Editing a nanobody against a bacterial DUF4326 domain-containing protein

Target sequence: MIKIIKINKYKRLVNEYYIGRNFGNLEGSVLGNKFKINRDGDRKEVIEKYRKWLWKEVKKKEGKVWNELMMLVKEVKAGKDIYLSCWCKPLECHGDVIKSCIEWLIKEGH

Starting nanobody: QVQLQESGGGLVQAGGSLRLSCAASGNIDDILYTGWYRQAPGKERELVASISFFGRTDYADSVKGRFTISRDNAKNTVYLQMNSLKPEDTAVYYCAAGLAFGGDRGRRREKYYDYWGQGTQVTVSS

Predicted structure:
Amino acid sequence: MIKIIKINKYKRLVNEYYIGRNFGNLEGSVLGNKFKINRDGDRKEVIEKYRKWLWKEVKKKEGKVWNELMMLVKEVKAGKDIYLSCWCKPLECHGDVIKSCIEWLIKEGH
Amino acid sequence: QVQLQESGGGLVQAGGSLRLSCAASGNIDDILYTGWYRQAPGKERELVASISFFGRTDYADSVKGRFTISRDNAKNTVYLQMNSLKPEDTAVYYCAAGLAFGGDRGRRREKYYDYWGQGTQVTVSS
Repeated sequence: MIKIIKINKYKRLVNEYYIGRNFGNLEGSVLGNKFKINRDGDRKEVIEKYRKWLWKEVKKKEGKVWNELMMLVKEVKAGKDIYLSCWCKPLECHGDVIKSCIEWLIKEGH
Repeated sequence: QVQLQESGGGLVQAGGSLRLSCAASGNIDDILYTGWYRQAPGKERELVASISFFGRTDYADSVKGRFTISRDNAKNTVYLQMNSLKPEDTAVYYCAAGLAFGGDRGRRREKYYDYWGQGTQVTVSS
């Protein structure tokens, strides 16, 4: 099971993986959204740009993004529930794209 | 936008073979799945075969061992080789493509296919 949650930096969960950008002392993820609302479009446009970017990274089947996704895939396949955390919930965000990507990779036999 | 153009349909005797082609053009970088569906008169459209970007294939039980889906990445074309054809295979065959990780469809991203061709008729006579 993969769930997207709003981060509580004072109380992190077991099997929680932060997927946001650098924020204070919180180190950003390689899966962090590189596109910003307003600069790169509205929320929907930014998520679409992220989707295309993530697909380009996944097609490589190598590198930091691929390795992070493979680690998450391994956790889900082991029967663990994982929590992807970001600042954007309850609004839709790039986490929804990451969830769909992990689910697809599992279906493909990774 | 993605455009899909089918070719290769026609009339064939039972036991014969046909090869369908689906050429993709436009913004094809986002294609995650390409597949073939068919619809016989008065029946629901059904999946025949699909192939993913990484080459994973899937087939309807009714065509396993007789049909083979394949892809030529240089031509951006997906093929359906149909062997040992039966009158029951008579249908309009549609090429369909699904986008990576849920394009513009939101929660409906779990649907397989966002773009459809116009269809090509396959008729198998006794």

The site is mostly helical, with target Trp55 and Trp104 amid charged residues such as Arg51, Lys59 and Glu108. All three of the nanobody's CDR loops reach it. Every structure and binding outcome here comes from computation, and none from measurement.

Numbering is sequential along each chain. Each variant edits the parent, the best nanobody so far.

Variant 1. Problem: Can I order methionine in place of Arg56 and serine in place of Arg109 without losing binding? Solution: No, predicted binding drops sharply. In the parent, CDR2's Arg56 hydrogen-bonds to the target's Lys107 backbone and rests against Glu108, while CDR3's Arg109 has no stable partner. The variant cannot be placed reliably. Losing Arg56 seems the likelier cause, though neither edit is tested alone.

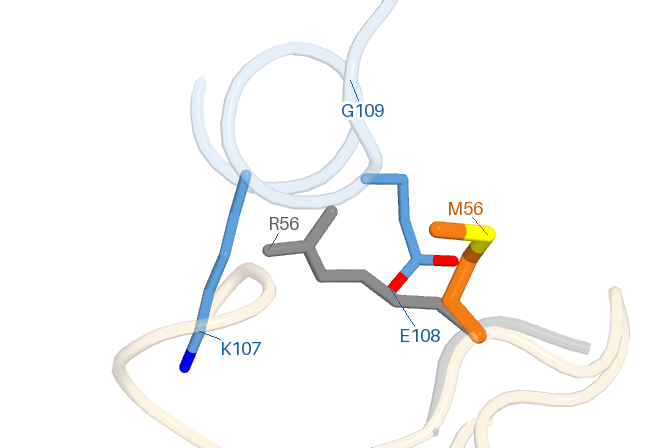
Methionine (orange) in place of Arg56 (gray), overlaid on the parent's pose near target Lys107 and Glu108 (blue). Dashes in these pictures mark polar contacts in a single prediction; the text follows the consensus of the predictions, so the two can differ.

Variant 2. Problem: Is there any binding benefit from histidine in place of Phe54 and aspartate in place of Leu99? Solution: None, the pair is a large predicted liability. CDR2's Phe54 lies against target Lys61, Trp104 and His110, and CDR3's Leu99 grazes target Arg51. No dependable pose emerges, but a more polar ring may suit that patch poorly.

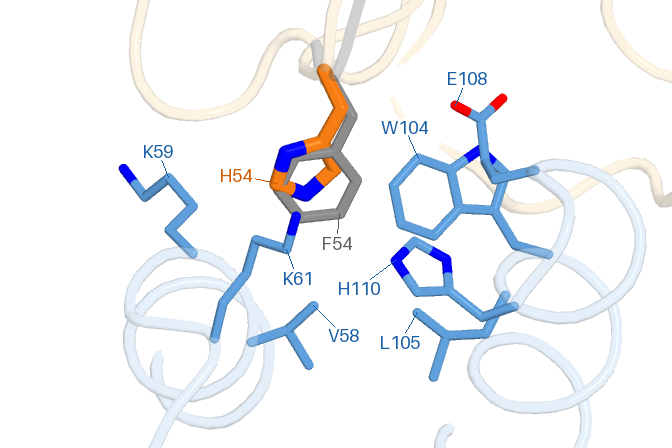
Histidine in place of Phe54, overlaid on the parent's pose near target Lys61, Trp104 and His110.

Variant 3. Problem: Is my colleague right that isoleucine in place of both Phe54 and Leu99 weakens binding? Solution: Yes, according to the prediction. Both positions stay hydrophobic, yet the pose becomes uncertain. Position 54 may need a flat ring against target Trp104, although the second edit could contribute.

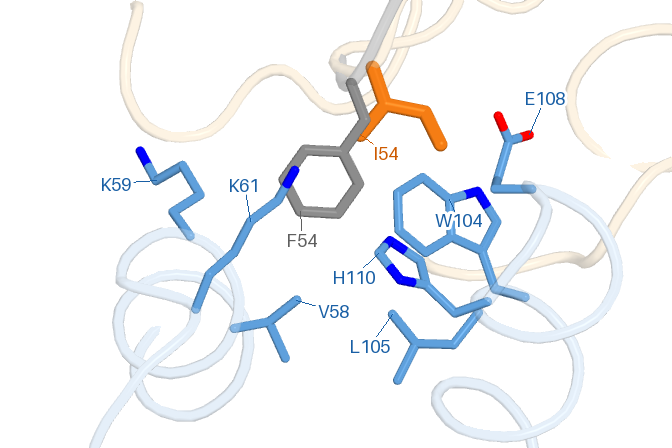
Isoleucine in place of Phe54, with target Lys61, Trp104 and His110.

Variant 4. Problem: Is the effect of tyrosine in place of Phe101 positive, negative or null? Solution: Negative for predicted affinity. CDR3's Phe101 nestles among target Arg51, Leu54, Trp55, Val58, Ser100, Cys101 and Trp104. The variant has no trustworthy pose, and this largely hydrophobic pocket probably accommodates an added hydroxyl badly.

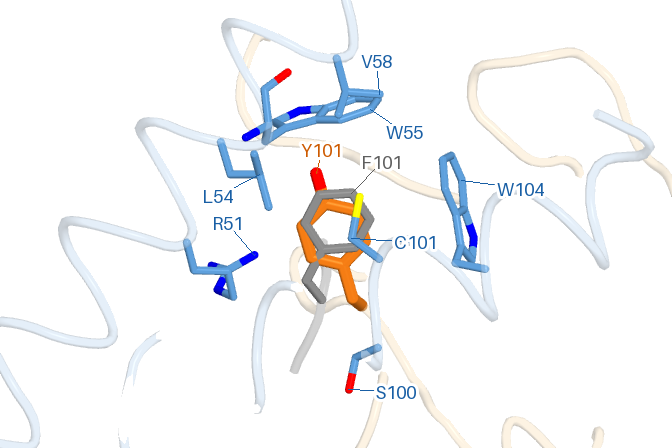
Tyrosine in place of Phe101, with target Leu54, Trp55 and Trp104.

Variant 5. Problem: Is asparagine in place of Asp30 an upgrade? Solution: More of a sidegrade in predicted binding, so the parent stays. CDR1's Asp30 forms a salt bridge with target Arg51 and touches Lys52, but sits near negative Glu48. Asparagine leans on target Trp55 instead, while binder Tyr33 loses its packing and Ala100 its backbone hydrogen bond. Relief from repulsion may offset these losses.

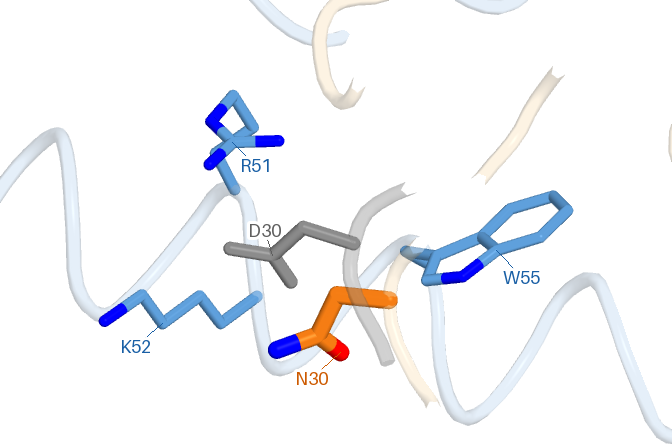
Asparagine in place of Asp30, with target Arg51, Lys52 and Trp55.

Variant 6. Problem: Can I safely order aspartate in place of Ile31 and histidine in place of Tyr33? Solution: No, binding is expected to drop. In CDR1, Ile31 brushes target Trp55, while Tyr33 both touches and hydrogen-bonds to target Trp104. The new contacts are uncertain, and either the shorter side chain at 33 or the added charge could be responsible.

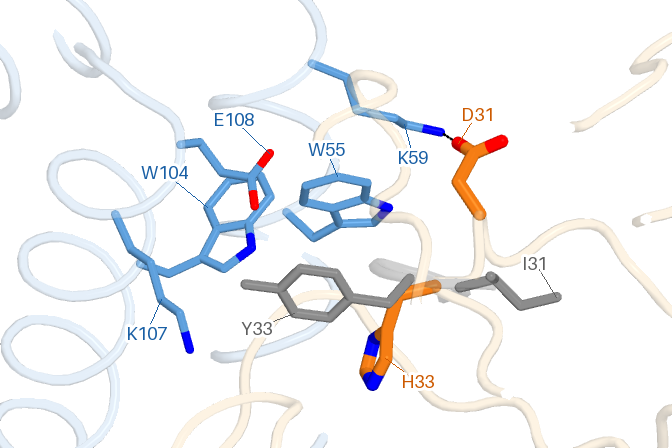
Aspartate and histidine in place of Ile31 and Tyr33, with target Trp55 and Trp104.

Variant 7. Problem: Does binding benefit from leucine in place of Phe101 and valine in place of Arg109? Solution: No, they are a severe predicted liability, leaving no convincing pose. Since Arg109 has no lasting contact, leucine probably underfills the pocket. Together with the tyrosine result, this suggests a close fit around phenylalanine.

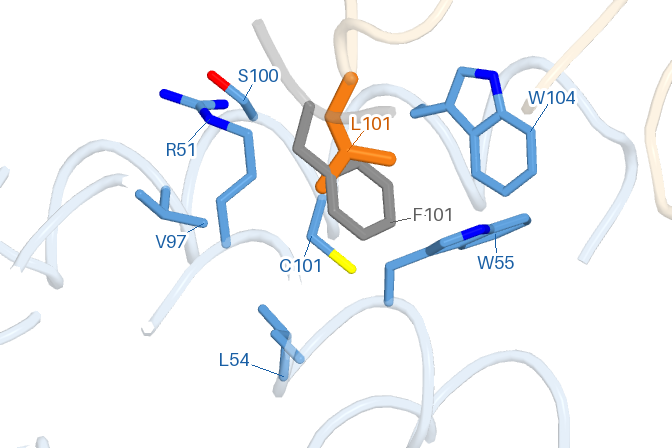
Leucine in place of Phe101, with target Leu54, Trp55 and Trp104.

Variant 8. Problem: My colleague thinks alanine in place of Gly103 weakens binding. Is that true? Solution: No, predicted binding is comparable, and the parent stays. This CDR3 position goes from skimming target Arg51 to resting on Glu92, while binder Asp30 loses contact with target Lys52. The changes may cancel out.

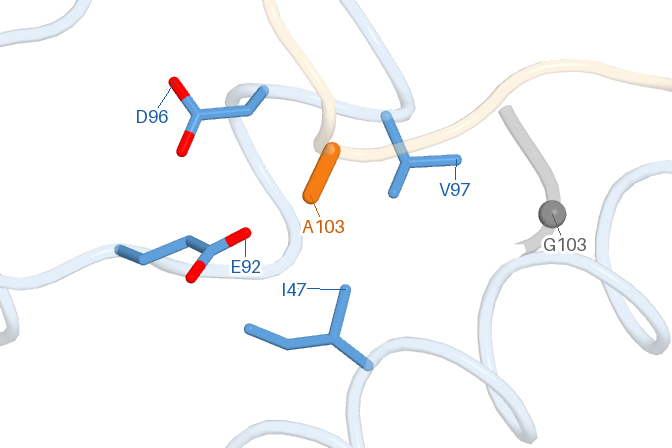
Alanine in place of Gly103, with the parent overlaid on the new pose near target Glu92 and Asp96.

Variant 9. Problem: Is histidine in place of Tyr112 positive, negative or null for affinity? Solution: Positive in the prediction, and this becomes the parent. CDR3's Tyr112 hardly reaches target Lys107, and histidine has no consistent partner. Elsewhere, binder Arg105 gains a salt bridge to target Glu92, and binder Asp30 leaves target Lys52. The benefit appears indirect.

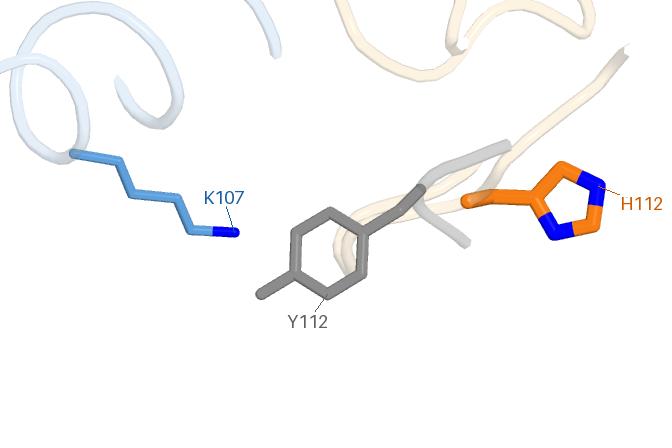
Histidine in place of Tyr112, with target Lys107.

Variant 10. Problem: Is arginine in place of Gly102, with glycine in place of Arg105, an upgrade? Solution: Yes, a predicted upgrade, and both CDR3 edits are kept. Position 102 still only grazes target Trp104. Removing Arg105 sacrifices its packing and its bridge to target Glu92, but may relieve repulsion from target Lys44. The pose shifts: binder Asp30 moves its salt bridge from target Arg51 to Lys52, away from Glu48, and binder Leu99 takes over Ala100's backbone bond to Arg51. Neither edit can be credited alone.

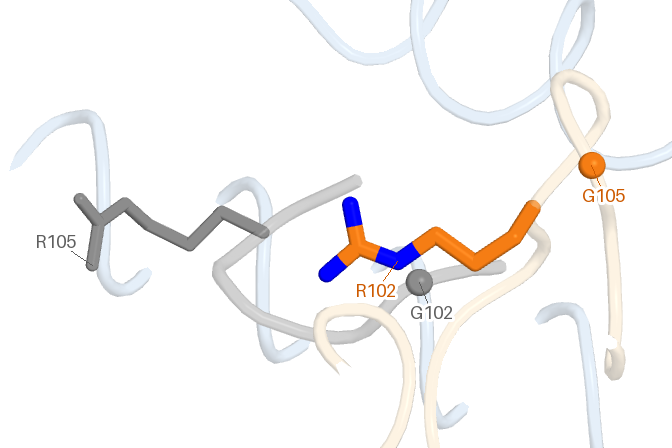
Arginine in place of Gly102 and glycine in place of Arg105, with the parent overlaid on the new pose.

Variant 11. Problem: Can I order tyrosine in place of Phe54 and phenylalanine in place of Leu99 without worry? Solution: No, modelled binding falls steeply. Tyr54 keeps target Lys61 and Trp104 but trades Trp55 and Val58 for Glu108. Phe99 touches target Arg51, whose hydrogen bond returns to binder Ala100, and binder Asp29 loses its bond to target Lys59. Reduced hydrophobic packing may contribute to the fall.

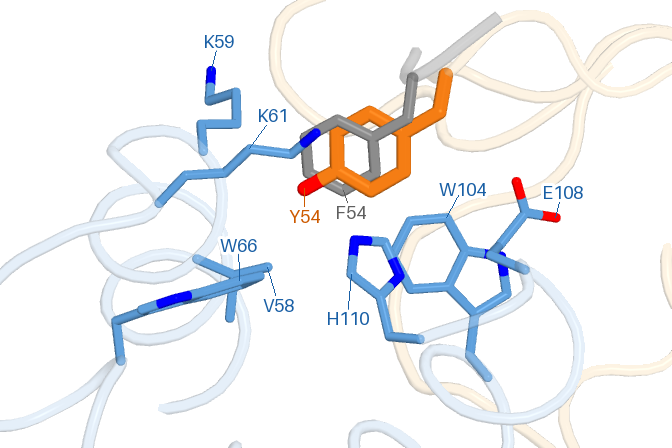
Tyrosine in place of Phe54, with target Lys61, Trp104 and Glu108.

Variant 12. Problem: Any binding benefit from serine in place of Asp30? Solution: None, it is a major predicted liability. Asp30 lies along target Lys52 and pairs with its charge, and serine yields no reliable pose. Neutral asparagine is tolerated in an earlier parent, so size may matter alongside charge.

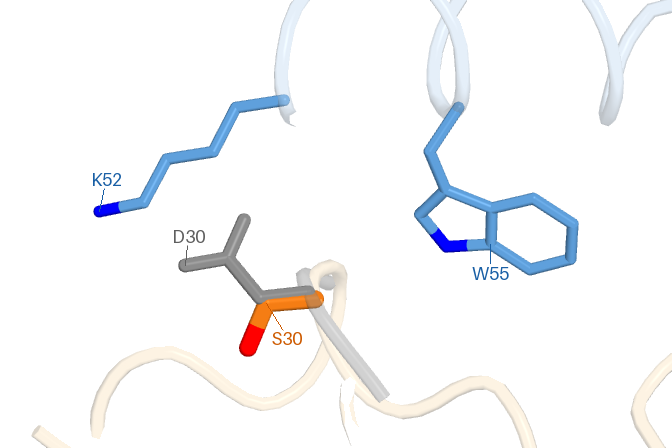
Serine in place of Asp30, overlaid on the parent's pose near target Lys52 and Trp55.

Variant 13. Problem: Do lysine in place of Phe53 and leucine in place of Phe54 weaken binding, as my colleague thinks? Solution: Yes, the prediction agrees. Both CDR2 positions still touch target Trp55, but 53 loses target Lys59 and 54 loses target Val58. Rings may cover this surface better, and the new lysine may be repelled by Lys59.

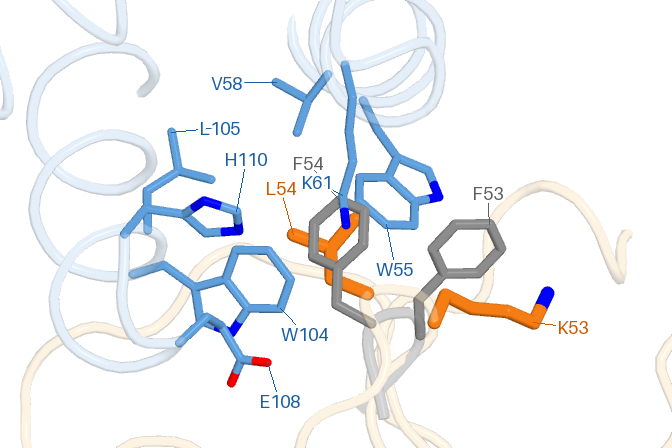
Lysine and leucine in place of Phe53 and Phe54, with target Trp55, Val58 and Trp104.

Variant 14. Problem: Is the effect of glycine in place of Asp29 and glutamine in place of Arg102 positive, negative or null? Solution: Strongly negative for computed affinity. In CDR1, position 29 keeps its backbone bond to target Trp55 but loses the one to Lys59. Gln102 gains contact with target Arg51 and a backbone bond to Ser100, yet binder Phe54 slips off target Trp55 and Val58. Glycine may loosen the loop, though the edits are not separated.

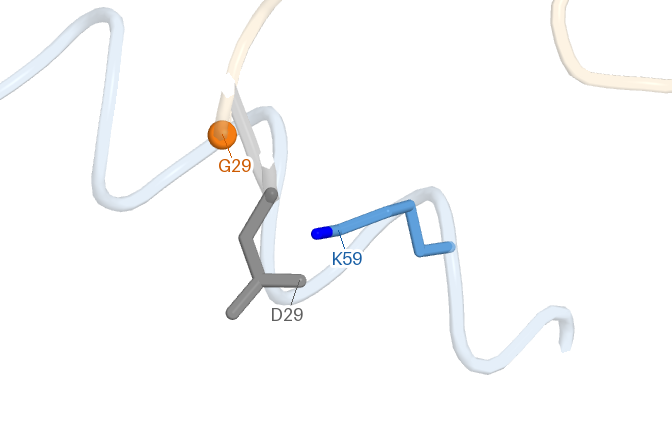
Glycine in place of Asp29, with target Lys59.

Variant 15. Problem: Is alanine in place of Leu32, with tyrosine in place of Phe53, an upgrade? Solution: Yes, predicted binding improves, and both edits carry forward. Each keeps its partners: target Trp55 and Trp104 for position 32, and Trp55 and Lys59 for 53. Binder Phe54 trades target Trp55 for Lys59, while binder Asp30 and Ala100 bond to target Arg51 again. The loops may settle better, but these contacts do not clearly explain the gain.

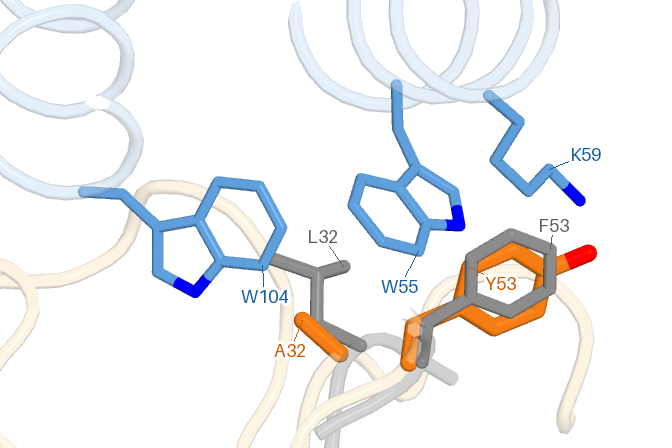
Alanine and tyrosine in place of Leu32 and Phe53, with target Trp55, Lys59 and Trp104.

Variant 16. Problem: Can I order tyrosine in place of Arg102 without losing binding? Solution: No, binding is predicted to drop. Arg102 now rests against target Arg51 despite their like charges. Tyrosine keeps that contact and hydrogen-bonds to target Glu48 and Arg51, while binder Asp30 switches its bridge to target Lys52. These seemingly favorable contacts leave the loss unexplained.

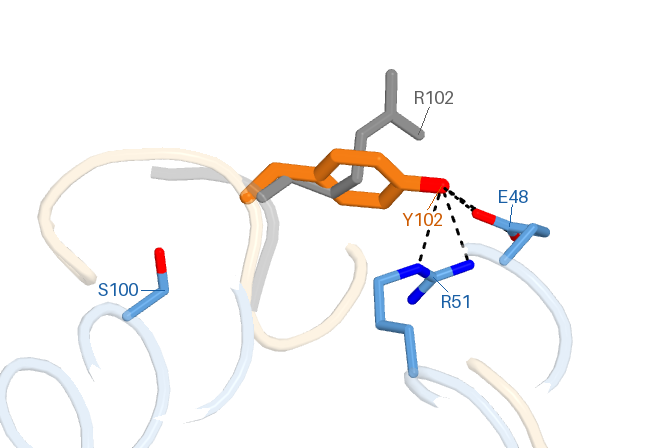
Tyrosine in place of Arg102, with target Glu48 and Arg51.

The best design is variant 15, predicted to bind far better than the start, with a confidently modelled interface. It carries Ala32, Tyr53, Arg102, Gly105 and His112.

Final sequence: QVQLQESGGGLVQAGGSLRLSCAASGNIDDIAYTGWYRQAPGKERELVASISYFGRTDYADSVKGRFTISRDNAKNTVYLQMNSLKPEDTAVYYCAAGLAFRGDGGRRREKHYDYWGQGTQVTVSS

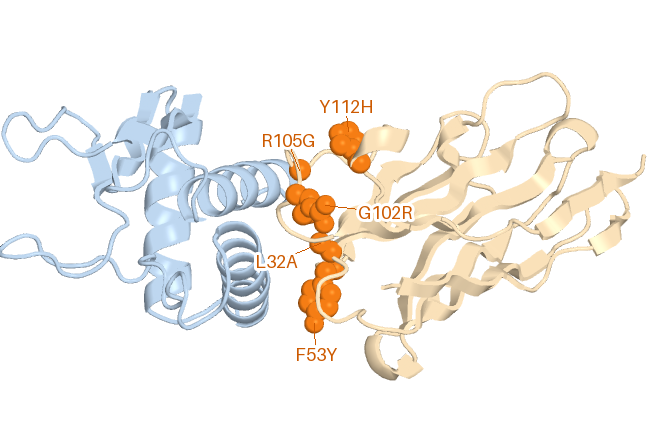
The final complex, with the target pale blue, the binder pale orange and changed side chains as orange spheres.

What does this target want from a binder? The predictions favor phenylalanine at binder position 101, in the pocket lined by target Trp55 and Trp104, another at 54, and an aromatic ring at 53. Alanine suffices at 32 alongside Tyr53. Around this core, binder Asp30 pairs with target Arg51, binder Ser52, Arg56 and Arg107 meet target Glu108, and backbone hydrogen bonds secure CDR1 and CDR3.

The predictions disfavor tyrosine at 101 or 102 and serine at 30. Replacing Asp29, Tyr33, Phe54 or Arg56 also looks risky, though that evidence comes only from paired edits.